Shaping a minibinder against a Streptomyces DUF4873 protein

A tryptophan stands out from a helix of our target, a DUF4873 domain-containing protein from Streptomyces. Around it lie a proline, a phenylalanine and a tyrosine, bordered by charged residues and a loop.

The target sequence is: MSTYQGPATFLVDGVGNATEAELQARASGDGKSWSGWIEASPDVFWKAYRGEELRLRMPDGREGRVVVSDVDPTGFLKVTGGGPAPF

The starting binder, 94 residues long, is: NNEENPKTFEEIAEVILKVSNKIWKKLRKLVKKDPEFQSILYDMNSRVLKFLMEIFDLEEKGEVSEKEMKELLKKLRKMRKYQKELVKIVEAAQ

The structures and outcomes here are all computed, so treat them as plausible predictions that no measurement has checked.

The binder's first helix runs past target residues E39 to D43 and W46. Its second covers the target's F45, W46 and Y49 and reaches the loop at P73. Each step makes one or more swaps in the best design so far, the incumbent, which is replaced only when bettered.

We begin with E10→W + L41→A. In the first helix, E10 grazes target R50; in the second, L41 grazes target P73 and T74. The pair yields a far looser predicted binder, which cannot be placed on the target with confidence. Such light contacts do not explain so large a loss.

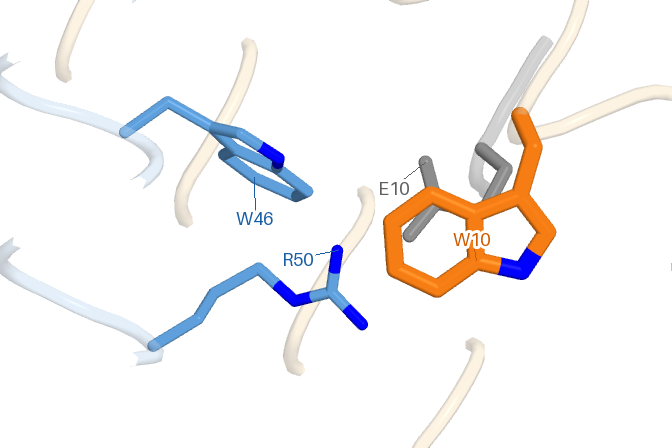
E10→W beside target W46 and R50, with the old side chain gray, the new one orange and target residues blue. The close-ups each come from a single predicted structure, whose polar contacts are dashed; the text follows the consensus of the predictions, so the two can differ.

Next comes L17→Q + M53→R. L17, in the first helix, rests on target P42 and W46, and M53, in the second, on target F45 and Y49. If these swaps are made, the binder is expected to bind worse. No reliable pose emerges; polar groups probably sit poorly against these rings, though either swap could be responsible.

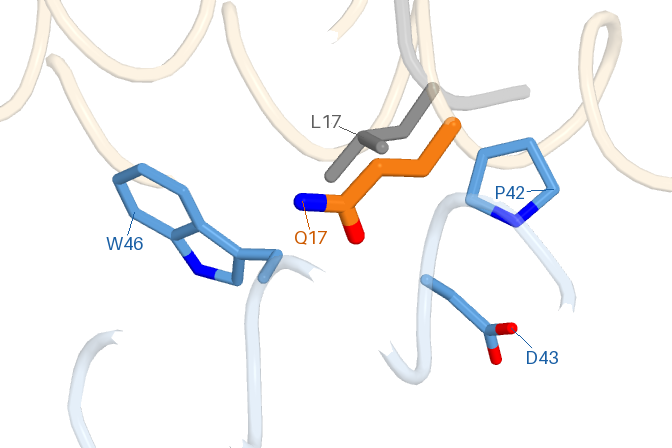
L17→Q near target P42, D43 and W46.

Step three is W24→R + Q38→Y. W24 spreads from the first helix across target E39, A40, S41 and P42, while Q38, in the second, brushes target T74. With these swaps, predicted affinity falls steeply. The binder's placement becomes uncertain, perhaps because a broad aromatic face is lost, although the new tyrosine may contribute.

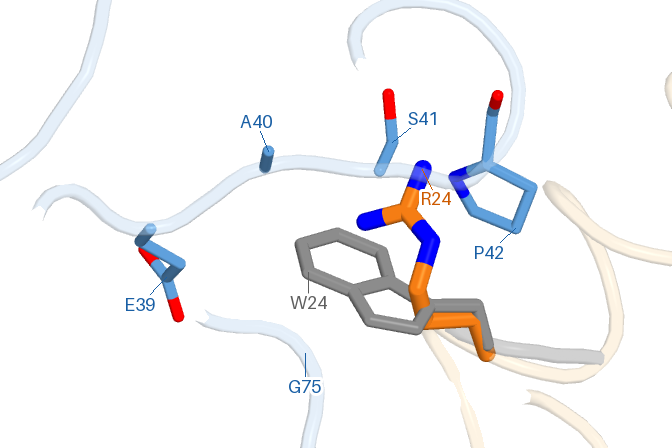
W24→R, laid onto the earlier design's pose, with target E39, A40, S41, P42 and G75.

Step four, W24→Y alone, changes the same ring over target E39 to P42. It yields a binder predicted to be about equivalent to the incumbent. The tyrosine keeps target S41 and P42 and hydrogen-bonds to E39, which may offset its smaller surface. Elsewhere, binder E59 loses its salt bridge to target R50.

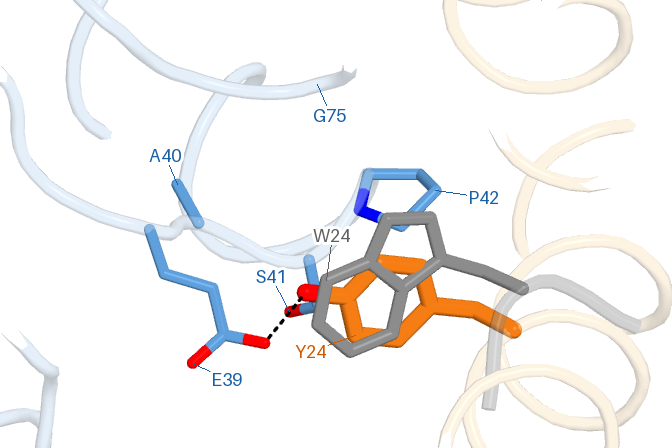
W24→Y with target E39, A40, S41, P42 and G75.

Now consider S20→K, at a small first-helix residue lying against target P42. If this swap is made, the binder is predicted to bind far worse. There is no dependable complex to inspect, but a long, charged side chain probably lacks room so close to the proline.

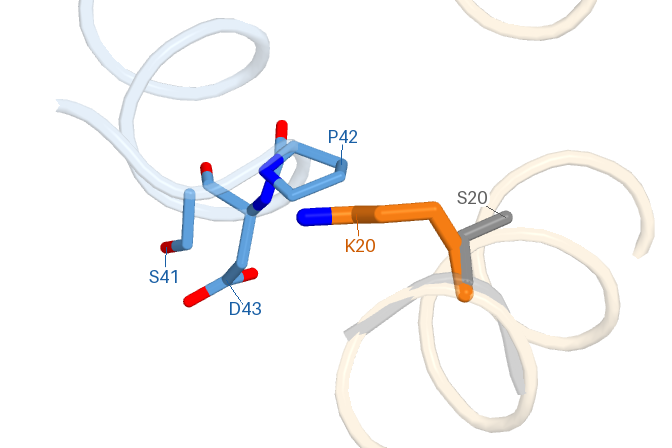
S20→K, laid onto the earlier design's pose, with target S41, P42 and D43.

Step six is L17→E + I55→F. L17 touches target P42 and W46, and I55 meets the same tryptophan from the second helix. With this pair, computed affinity drops sharply, and the pose is left in doubt. Burying a carboxylate near target D43 is probably costly, and the phenylalanine may add crowding.

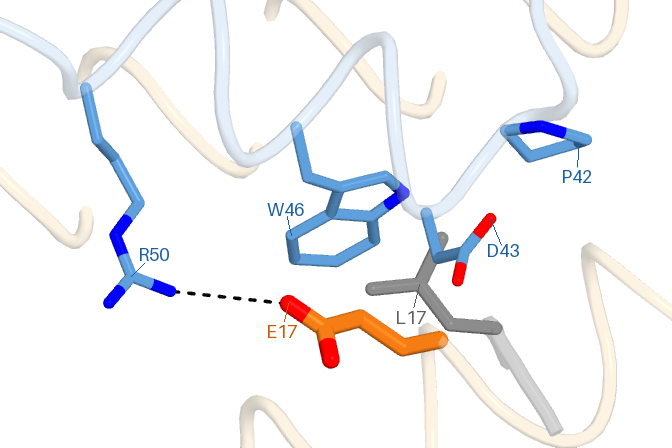
L17→E among target P42, D43, W46 and R50.

In R28→E + L52→I, the first-helix arginine starts out salt-bridged to target E39, and the second-helix leucine lies on target F45 and W46. The swaps yield a looser predicted binder with no settled position. Repulsion between glutamates is a plausible cause, but isoleucine's different branching could also disturb the fit.

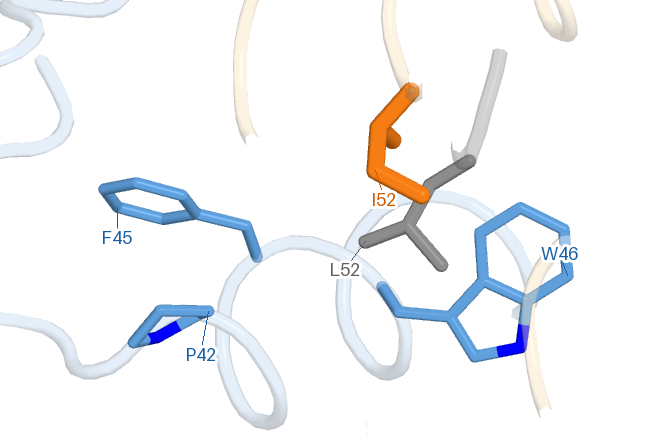
L52→I facing target P42, F45 and W46.

Step eight is N21→V + Y42→Q. N21, in the first helix, hydrogen-bonds to the backbone of target D43; Y42, in the second, leans on target P73. If both are changed, the binder is expected to bind about equally well. Valine still touches target D43, and glutamine meets target T74, suggesting that the hydrogen bond is dispensable.

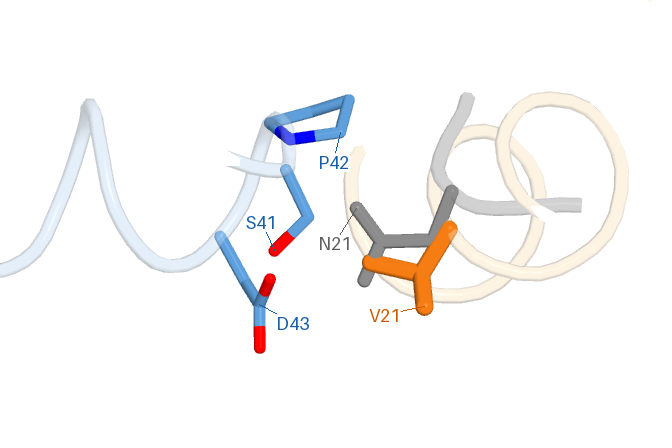
N21→V beside target S41, P42 and D43.

Next is E10→I + N45→D. E10 only skims target R50, whereas N45, in the second helix, contacts target P73 and hydrogen-bonds to its backbone. With these swaps, modelled affinity falls a long way, and no trustworthy pose remains. Asparagine can donate a hydrogen bond to a backbone carbonyl and charged aspartate cannot, which may explain it. Notice, though, that both steps replacing E10 fare badly.

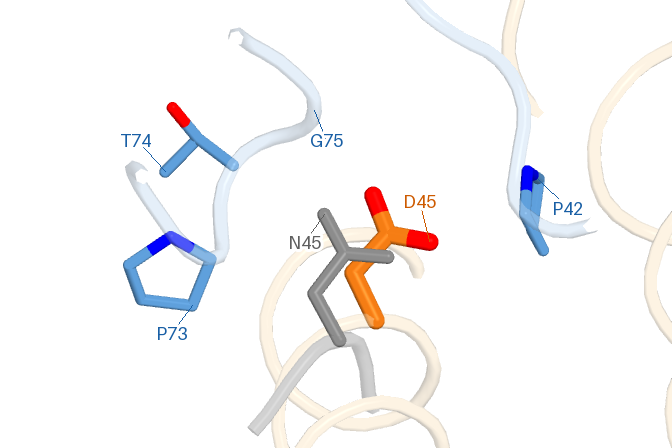
N45→D with target P42, P73, T74 and G75.

Step ten, M53→L + F56→Y, lies in the second helix. M53 contacts target F45 and Y49, and F56 contacts target W46, Y49 and R50. The pair yields predicted binding much like the incumbent's. Leucine keeps only target Y49, while tyrosine keeps the phenylalanine's partners, so similar chemistry seems tolerated. The starting design is still the incumbent.

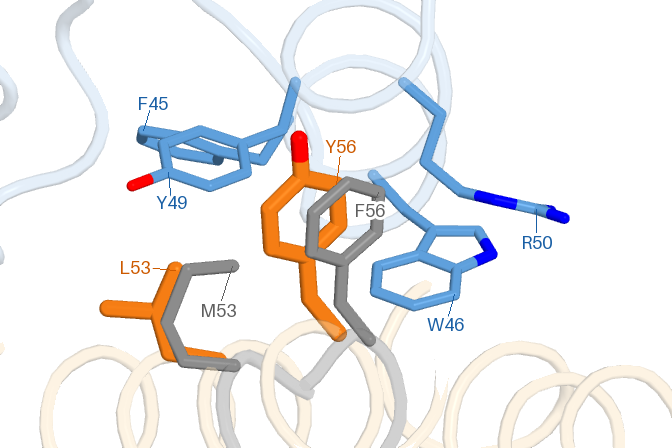
M53→L + F56→Y against target F45, W46, Y49 and R50.

Step eleven is Y42→I + L49→I, also in the second helix. Binder Y42 rests on target P73, and binder L49 on target F45 and V71. If these swaps are made, the binder is predicted to bind better, and this design becomes the incumbent. I42 reaches both target P73 and T74, while I49 keeps the leucine's partners. A closer nonpolar fit is plausible, but neither swap can be credited alone.

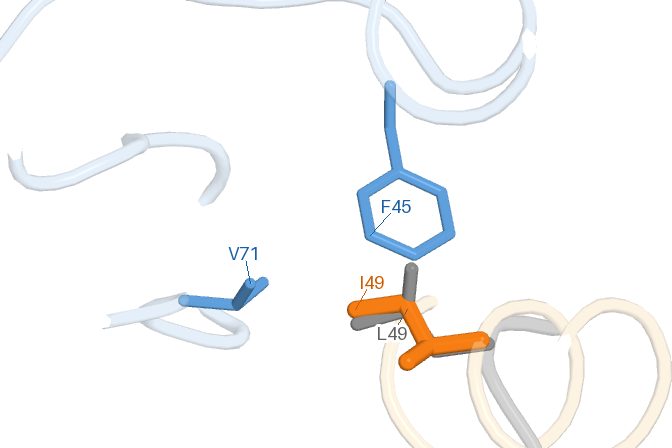
L49→I beside target F45 and V71.

Then comes E4→D + W24→Y. E4 sits in a binder loop without lasting target contact, and W24 covers target E39 to P42. With the pair, predicted affinity rises, and both swaps carry forward. Y24 covers that stretch, reaches target G75 and hydrogen-bonds to target E39, against which binder R28 now also packs. Since W24→Y alone made little difference earlier, the gain may depend on D4 or on the altered second helix.

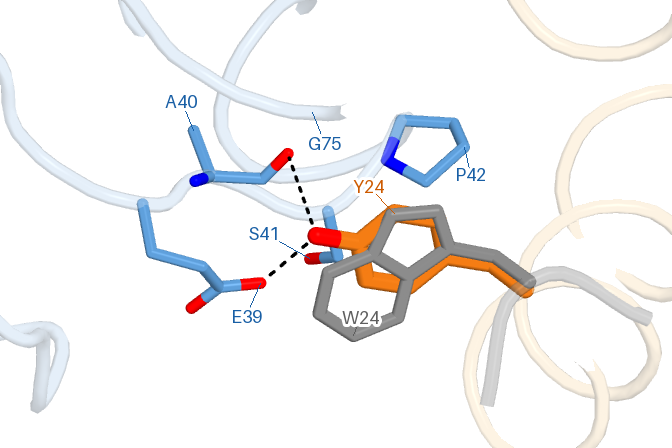
W24→Y alongside target E39, A40, S41, P42 and G75.

Step thirteen is I42→Y + E91→K. I42 touches target P73 and T74; E91, in the third helix, has no regular partner on the target. The swaps yield a looser predicted binder, so the incumbent stands. Y42 keeps only target T74, and binder Y24 loses its hold on target E39, although binder E59 gains a salt bridge to target R50. The losses may outweigh that gain.

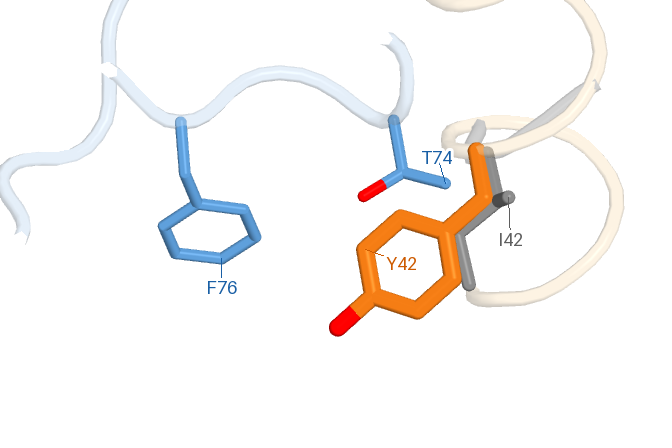
I42→Y with target T74 and F76, the old binder laid onto the new pose.

Step fourteen is I42→Y + K50→L. Again I42 starts on target P73 and T74, while K50, in the second helix, makes no consistent contact. If these swaps are made, the binder is expected to bind better, and both are kept. L50 settles on target P73, Y42 touches target T74, and binder N45 gains contact with target T74 and G75, hydrogen-bonding to the T74 backbone. Binder N21 and Y24 lose their hydrogen bonds to target D43 and E39, respectively. Comparison with the previous step suggests that the leucine helps, perhaps by covering the proline that tyrosine leaves.

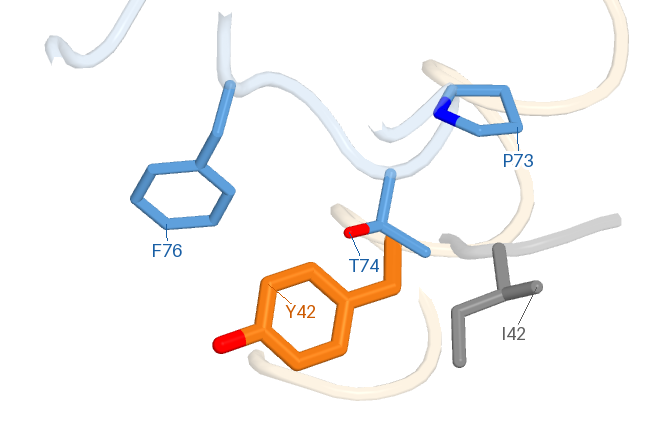
I42→Y near target P73, T74 and F76.

Now take N21→K, where the incumbent's asparagine hardly reaches target D43. With this swap, computed affinity rises, and the lysine joins the incumbent. It lies against target D43, and as the only change it earns the credit. Longer reach and opposite charge probably help, although no salt bridge is modelled.

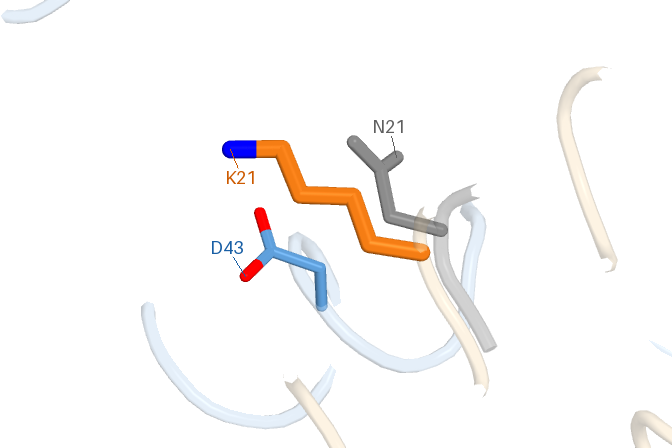
N21→K beside target D43.

Step sixteen is A13→K + L52→V. A13, in the first helix, abuts target W46, and L52 touches target P42, F45 and W46. The pair yields a looser predicted binder and is dropped. K13 brings its positive charge close to target R50, V52 retains only target W46, and binder L17 loses that tryptophan. Repulsion and poorer filling may both contribute.

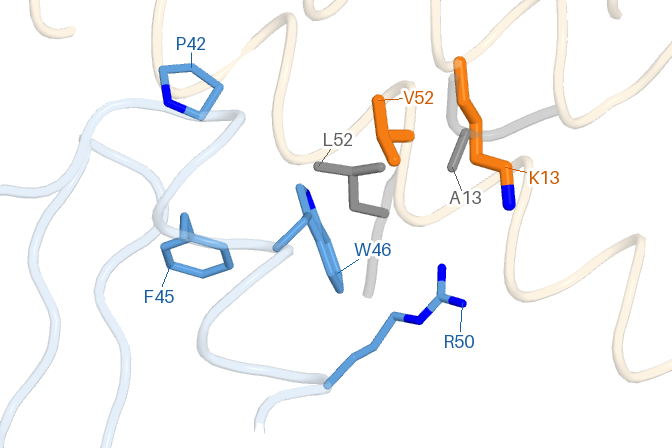
A13→K + L52→V with target P42, F45, W46 and R50.

The best design overall is therefore that of step fifteen, predicted to bind far better than the start. It carries E4→D + N21→K + W24→Y + L49→I + K50→L, with position 42 back at tyrosine.

Its sequence is: NNEDNPKTFEEIAEVILKVSKKIYKKLRKLVKKDPEFQSILYDMNSRVILFLMEIFDLEEKGEVSEKEMKELLKKLRKMRKYQKELVKIVEAAQ

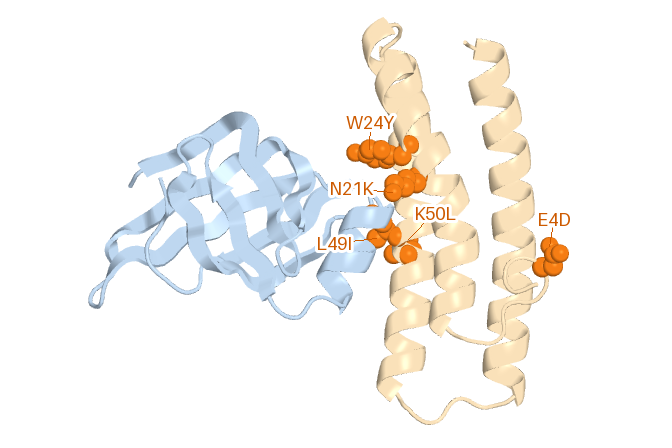
The whole final complex, with the target pale blue, the binder pale orange and side chains that differ from the start as orange spheres.

What does this target want? The predictions favor a nonpolar face over its P42, F45, W46 and Y49, supplied by binder A13, L17, I49, L52, M53, I55 and F56, with leucine at 53 and tyrosine at 56 tolerated together. At the target's P73 to G75 loop, they favor nonpolar cover for the proline, as from binder L50, and a hydrogen-bond donor such as binder N45. Binder position 24 suits an aromatic ring over target S41 and P42, and position 20 appears to need a small side chain.

Around the rim, the predictions favor complementary charges: binder K21 by target D43, binder R28 by target E39, and binder E10 and E59 by target R50. They argue against lysine at binder position 20 and, less directly because the swaps came in pairs, against polar or charged residues at 13, 17 and 53, arginine at 24, acids at 28 and 45, and beta-branched replacements for L52.